The target was a DUF6894 domain-containing protein from Mesorhizobium: MALYYFDVRDNDRLFPDDEGTRLAGGLNAARAEAFAALADYVREIAPPDRRCCLAIEVRDEHSQPILKATMTFEFELIGRQI

The starting binder was a nanobody, numbered sequentially along its chain: QVQLVESGGGMVQPGGSLRLSCAASGFTFEIKYMSWVRRAPGKGPEWVSTIGVFGGIAYYADSVKGRFTISRDNAKNTLYLQMNSLKPEDTALYYCARQLRLSGRSGEYDHWGQGTQVTVSS

Predicted structure:
């Protein structure tokens, strides 16, 4: 089991994970967890008017960044803009 | 130190309403999936409802859909359960629980409150 920290970034706002989560399976487990959490979290936020960038920023037990899972999507009105 | 403290339980007649609260502290509340789990007399734990991170999507057990509403106030670090149209079978000790995994699909909990008793009887 290893300790990982999963910070959540919603555009410019950072929600730090001060507690961390112990996972069996090392980096592969951390990647799978970040991916699953990101997919679920995207559904939880209100859609932005133009662009959304949501990320899970993973740190190891030494607080060193090791992985960032990012989802970005953009809304564009088609045709003449108001 | 993570703490979860439930309140708002009591006795109520069938058809009545109660609102449960869970005060959370010691962690970043808004990024955790939070659940209500109940334990009826002589029975094991039964999942009631889960609310997603931030102002998230609510999920309900079939037995409580349409009657219960889960919500959260992230500014106050508080989880709520509004229970309407209460039935005798809703009688249980209601626990606030924090999901172990970042994903709300795991069904595993790492912290529980002490519980608050809800009794529905004539």
């Amino acid at each position: 089991m290893a300790l990982y920290y999963f910070d959540v970034r919603d555009n410019d706002r950072l929600f730090p994970d001060d507690e961390g989560t112990r996972l069996a399976g090392g980096l592969n487990a951390a990647r799978a967890e970040a991916f699953a959490a990101l997919a679920d979290y995207v559904r939880e936020i209100a859609p932005p008017d133009r662009r959304c960038c949501l990320a899970i920023e993973v740190r190891d037990e030494h607080s060193q960044p090791i992985l960032k899972a990012t989802m970005t999507f953009e809304f564009e009105l088609i045709g003449r803009q108001i | 130190q993570v703490q979860l403290v439930e309140s708002g339980g009591g006795m109520v007649q069938p058809g009545g309403s109660l609102r449960l609260s869970c005060a959370a502290s010691g962690f970043t509340f808004e990024i955790k999936y939070m659940s209500w789990v109940r334990r009826a007399p002589g029975k094991g734990p039964e999942w009631v409802s889960t609310i997603g991170v931030f102002g998230g999507i609510a999920y309900y057990a079939d037995s409580v859909k349409g009657r219960f509403t889960i919500s959260r106030d992230n500014a106050k670090n508080t989880l709520y359960l509004q229970m309407n149209s209460l039935k005798p079978e809703d009688t249980a000790l209601y626990y606030c629980a924090r999901q172990l995994r970042l994903s709300g699909r795991s069904g595993e909990y790492d912290h529980w409150g002490q519980g608050t008793q809800v009794t529905v009887s004539s």

All structures and changes in binding were computational predictions rather than laboratory measurements.

The first trial combined Gly52Arg and Ile57Lys in the binder's CDR2. Gly52 grazed target Glu44, while Ile57 lay against target Arg43 and Glu44, hydrogen-bonding to the latter through its backbone. The pair scored below the starting design. The mutant could not be placed reliably on the target, leaving the cause unknown.

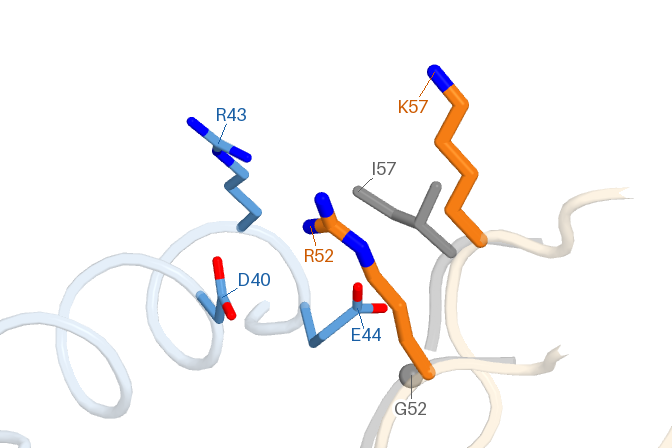
Gly52Arg and Ile57Lys, with old side chains gray, new ones orange and target Asp40, Arg43 and Glu44 blue. Here and below, any dashes link polar atoms that lie close in one sampled model; the text follows the consensus of the predictions, so the two can differ.

Phe54Leu replaced a CDR2 ring that rested on target strand residues Val8 and Phe15. It scored level with the starting design. Leucine lay instead against target Tyr41 and Glu44, and the loop gained backbone hydrogen bonds to Glu44, perhaps offsetting the lost contacts.

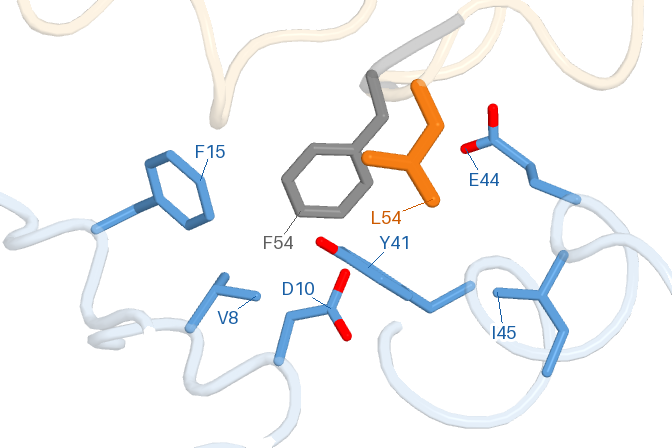
Phe54Leu with target Val8, Phe15, Tyr41 and Glu44.

In CDR3, Leu102Arg altered a residue that contacted target Phe6, Glu33 and Ala37 and made a backbone hydrogen bond to Glu33. The mutation was expected neither to help nor to hurt. Arginine kept the Ala37 contact and formed a salt bridge with Glu33, which may have compensated for reduced nonpolar packing.

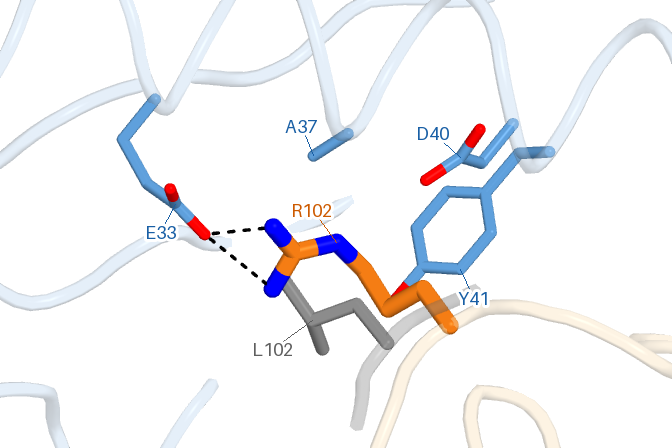
Leu102Arg near target Glu33 and Ala37, with the old binder superimposed on the new pose.

Ile31Leu was then paired with Gly55Ser. In CDR1, Ile31 touched target Val8 and Phe15 and made a backbone hydrogen bond to Tyr41; Gly55 in CDR2 had no consistent partner. The score was essentially unchanged. Leucine preserved the nonpolar contacts without the hydrogen bond, and serine only brushed target Glu44.

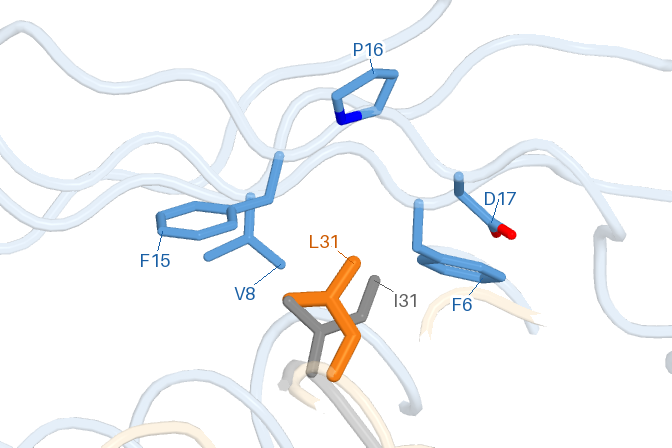
Ile31Leu with target Val8 and Phe15.

The next trial joined Gly56Tyr, at a CDR2 position skimming target Glu44, with Arg105Asp, which reversed a CDR3 positive charge near target Arg43. Together they scored on a par with the starting design. Although the like-charge pairing disappeared, tyrosine scarcely reached target Glu44 and Ala46, and aspartate only grazed target Asp40, suggesting that both positions were peripheral.

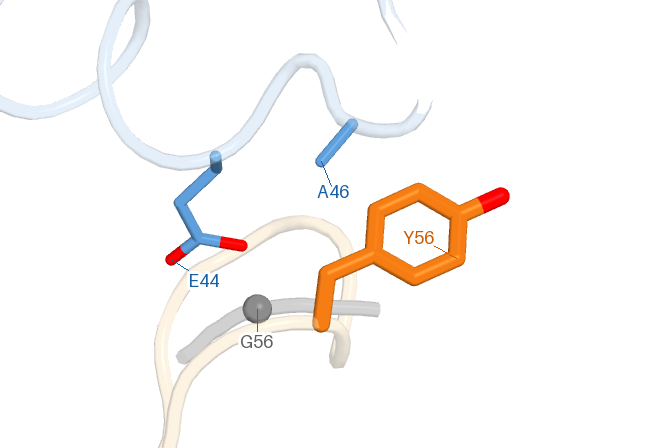
Gly56Tyr beside target Glu44 and Ala46.

Ile57Val shortened the CDR2 side chain lying against target Arg43 and Glu44. No appreciable change in binding was predicted. Valine retained the packing and backbone hydrogen bond with Glu44, so the lost Arg43 contact appeared dispensable.

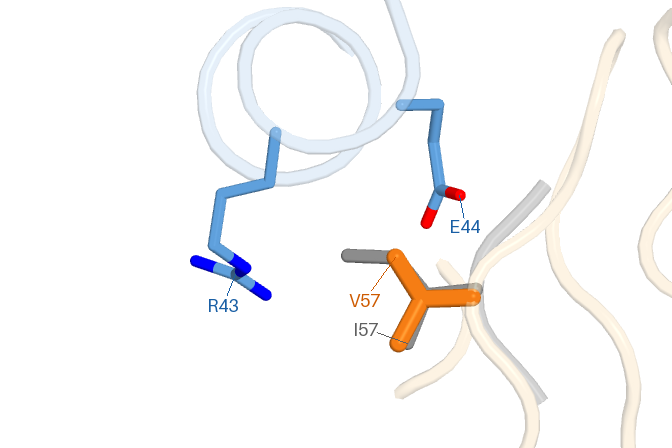
Ile57Val beside target Arg43 and Glu44.

Leu102Pro replaced the CDR3 leucine that sat against target Phe6, Glu33 and Ala37. This variant scored far above the starting design and became the current lead. Proline contacted target Phe6, Thr21 and Glu33, and the backbone hydrogen bond switched from Glu33 to Tyr41. Its ring restricts backbone rotation and may have held the loop in a shape suited to this surface.

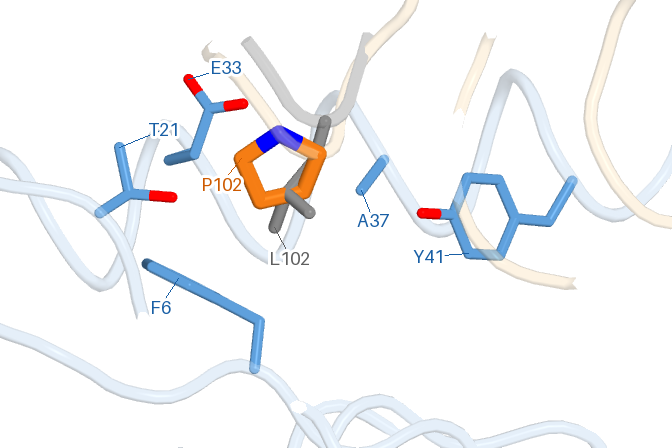
Leu102Pro with target Phe6, Thr21, Glu33, Ala37 and Tyr41.

On that background, Gly56Arg in CDR2 and Leu100His in CDR3 changed residues in glancing contact with target Glu44 and Thr21, respectively. The combination was expected to hurt. Histidine remained marginal, whereas arginine engaged target Glu44 and Ala46, and binder Tyr33 and Val53 lost their packing against Glu44. That rearrangement may have been costly, but neither mutation could be blamed individually.

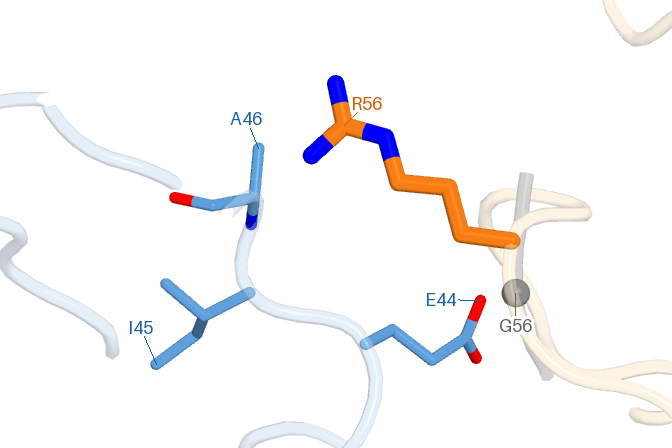
Gly56Arg near target Glu44 and Ala46, with the old binder superimposed on the new pose.

Val53Tyr enlarged a CDR2 residue nestled against the target's helical Tyr41 and Glu44. It scored far below the current lead. Tyrosine reached both residues and target Asp40, but Tyr41 lost its packing with binder Tyr33 and its hydrogen bond to binder Ile31. The new ring probably crowded out its neighbours.

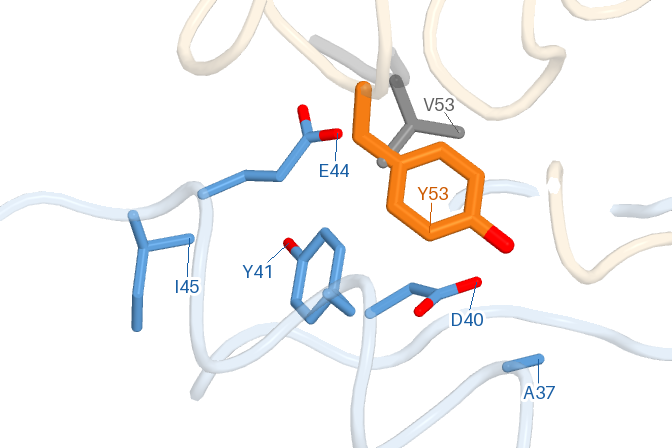
Val53Tyr with target Asp40, Tyr41 and Glu44.

Ser103Arg replaced a CDR3 serine that touched target Ala36 and Ala37 and hydrogen-bonded to Glu33 through both backbone and side chain. The variant scored below the current lead. Arginine formed a salt bridge with Glu33 but gave up Ala37, suggesting that a small polar residue fitted this helix better.

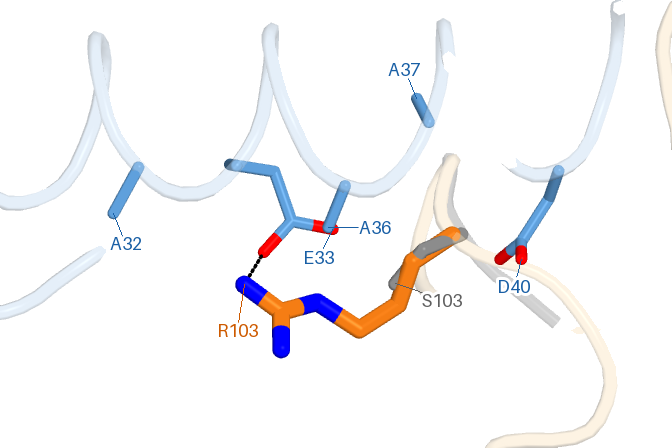
Ser103Arg with target Glu33, Ala36 and Ala37.

Ile31Leu was next tested alone, where isoleucine now contacted target Val8, Phe15 and Asp17 and hydrogen-bonded to Tyr41. Here it was expected to hurt. Leucine kept the packing but not the bond, and binder Thr28 lost its hold on target Phe15 and Pro16. Altered branching may have shifted CDR1 in a way that the earlier double mutant, with Ser55 and Leu102, avoided.

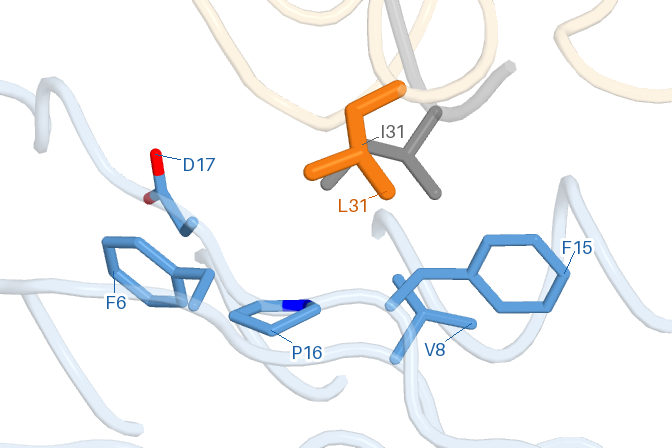
Ile31Leu with target Val8, Phe15, Pro16 and Asp17.

Val53Trp put an indole in place of the valine touching target Tyr41 and Glu44. The score fell far below that of the current lead. Tryptophan reached target Val8, Ala37, Tyr41 and Ile56, yet binder Tyr33 again lost its packing on Tyr41. As with tyrosine, the bulk apparently displaced more useful contacts than it supplied.

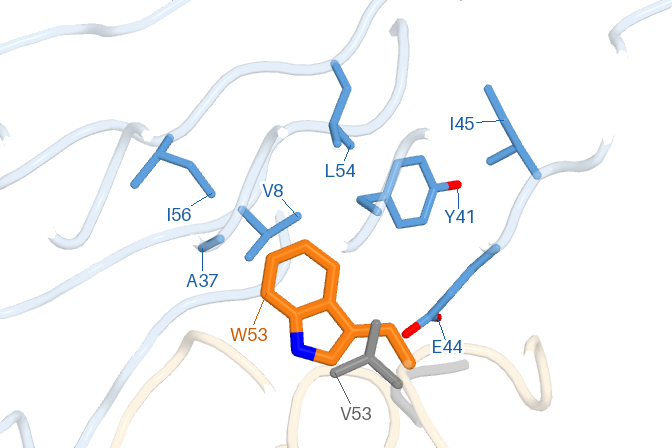
Val53Trp with target Val8, Ala37, Tyr41, Glu44 and Ile56.

Val53Ile added one carbon to the same valine beside target Tyr41 and Glu44. It scored above the current lead and was carried forward. Isoleucine contacted Tyr41 without displacing binder Tyr33 from it, while binder Phe54 moved from target Val8 onto Tyr41 and Glu44. The backbones of Ile53 and Phe54 both hydrogen-bonded to Glu44, so modest enlargement plausibly seated CDR2 better against the helix.

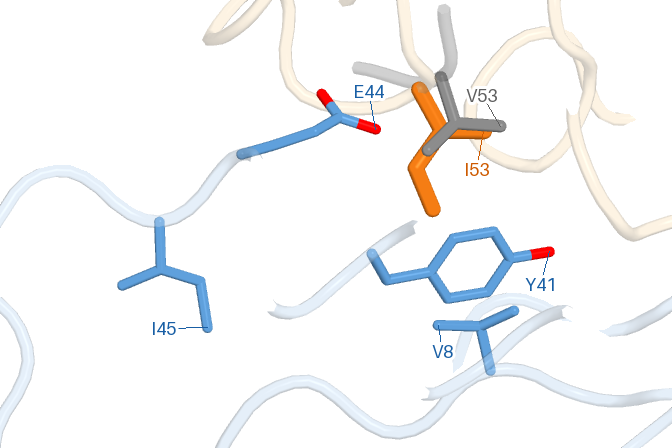
Val53Ile with target Val8, Tyr41 and Glu44.

Phe54Leu was retried in this setting, where the ring touched the target's Tyr41, Glu44 and Leu54. It was expected to hurt greatly. The new leucine lay against target Glu44 and Ile45, and binder Pro102 lost its hydrogen bond to target Tyr41. The contrast with the earlier neutral result suggested that the ring's value depended on its surroundings.

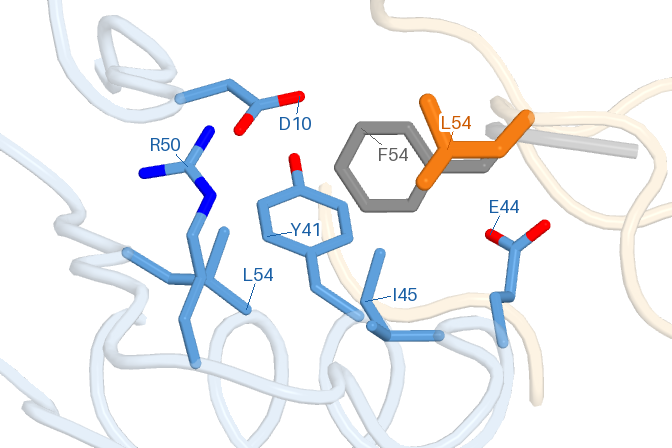
Binder Phe54Leu with the target's Tyr41, Glu44, Ile45 and Leu54.

Phe54Tyr added a hydroxyl to that ring, which bordered the same target Tyr41, Glu44 and Leu54. The variant scored about level with the current lead and was not retained. Tyrosine kept the Tyr41 and Glu44 contacts and exchanged packing on target Leu54 for a hydrogen bond to target Asp10, apparently an even trade.

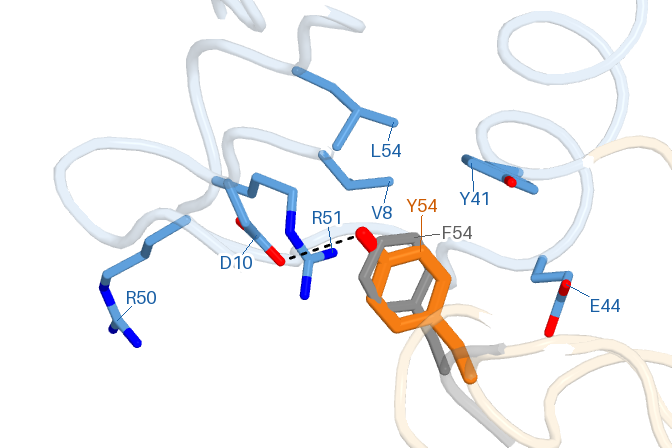
Phe54Tyr with target Asp10, Tyr41 and Glu44.

Ile57Glu changed a CDR2 residue whose packing was now confined to target Glu44. The result scored below the current lead. Glutamate made only a backbone hydrogen bond to Glu44, while binder Ile53 and Phe54 lost theirs. Repulsion between the acidic side chains may have unsettled the loop.

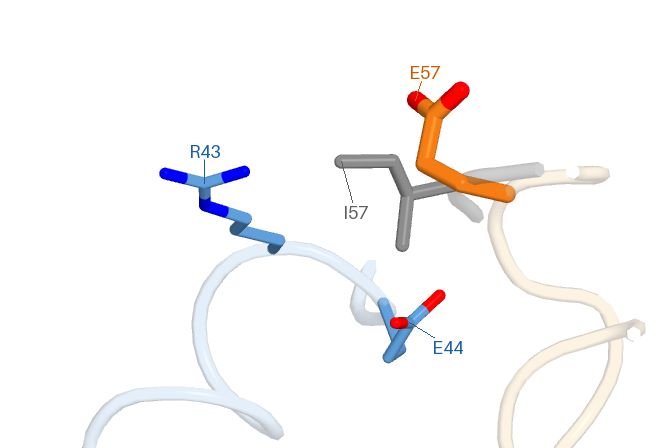
Ile57Glu beside target Arg43 and Glu44.

Lys32Tyr was then combined with Phe54Leu. Lys32 in CDR1 lacked a stable target contact, whereas Phe54 touched the target's Tyr41, Glu44 and Leu54. The pair was expected to help and became the current lead. Tyrosine merely brushed target Glu19, and leucine held target Glu44, but binder Arg101 left target Glu33 for a salt bridge with Asp17 and a hydrogen bond to the Phe6 backbone. Because Phe54Leu alone had scored far below the same parent, Tyr32 evidently made the difference, perhaps by repositioning CDR3.

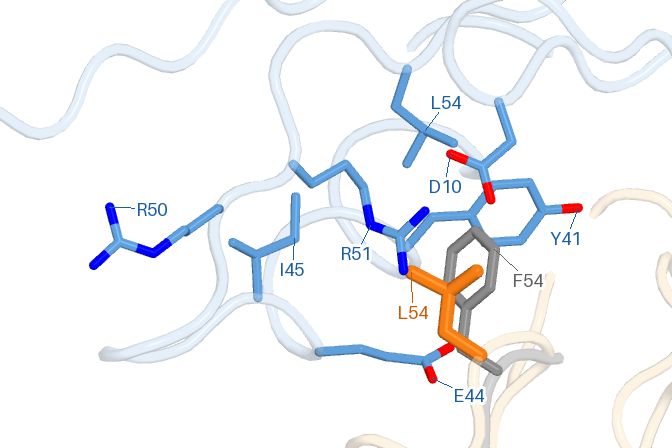
Binder Phe54Leu with the target's Tyr41, Glu44 and Leu54.

Ile53Phe and Pro102Leu altered CDR2 and CDR3 together. Ile53 had engaged target Tyr41 and Glu44, and Pro102 target Phe6, Thr21 and Glu33. The double mutant scored far below the current lead. Leucine kept proline's partners, while phenylalanine spread over target Asp40, Tyr41 and Glu44, and binder Tyr33 lost its packing on Tyr41. Aromatic crowding and a looser CDR3 could both have contributed.

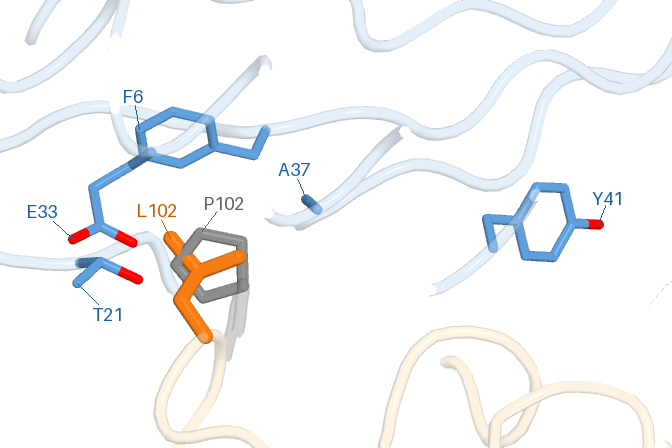
Pro102Leu with target Phe6, Thr21 and Glu33.

The best design overall carried Lys32Tyr, Val53Ile, Phe54Leu and Leu102Pro, had a confidently predicted interface and scored far above the starting nanobody: QVQLVESGGGMVQPGGSLRLSCAASGFTFEIYYMSWVRRAPGKGPEWVSTIGILGGIAYYADSVKGRFTISRDNAKNTLYLQMNSLKPEDTALYYCARQLRPSGRSGEYDHWGQGTQVTVSS

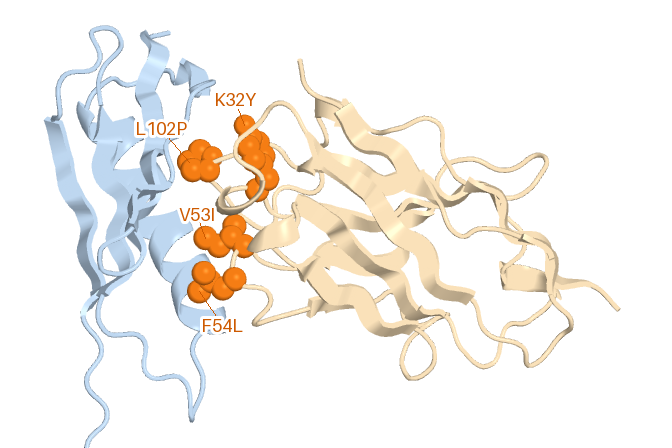
The final complex, with the target pale blue, the binder pale orange and side chains differing from the start as orange spheres.

The predictions favored a binder that engaged this target with all three loops. In CDR1, Thr28, Glu30 and Ile31 covered the patch around target Phe15, and Tyr33 rested on target Tyr41. CDR2 presented its backbone at positions 53 to 56 to target Glu44, with isoleucine preferred at 53 and a branched nonpolar residue suitable at 57. In CDR3, proline was favored at 102 and serine over arginine at 103, while Arg98 and Arg101 paired with target Glu19 and Asp17, respectively. Once Ile53 and Pro102 were present, binder position 54 accepted phenylalanine or tyrosine, but leucine scored well only alongside Tyr32.

The predictions weighed most consistently against aromatic residues at binder position 53, each of which was accompanied by loss of the packing between binder Tyr33 and target Tyr41. They also disfavored glutamate at binder position 57 and, in the Pro102 background, leucine at 31. Larger side chains that gained contacts by displacing those of their neighbours were often expected to hurt.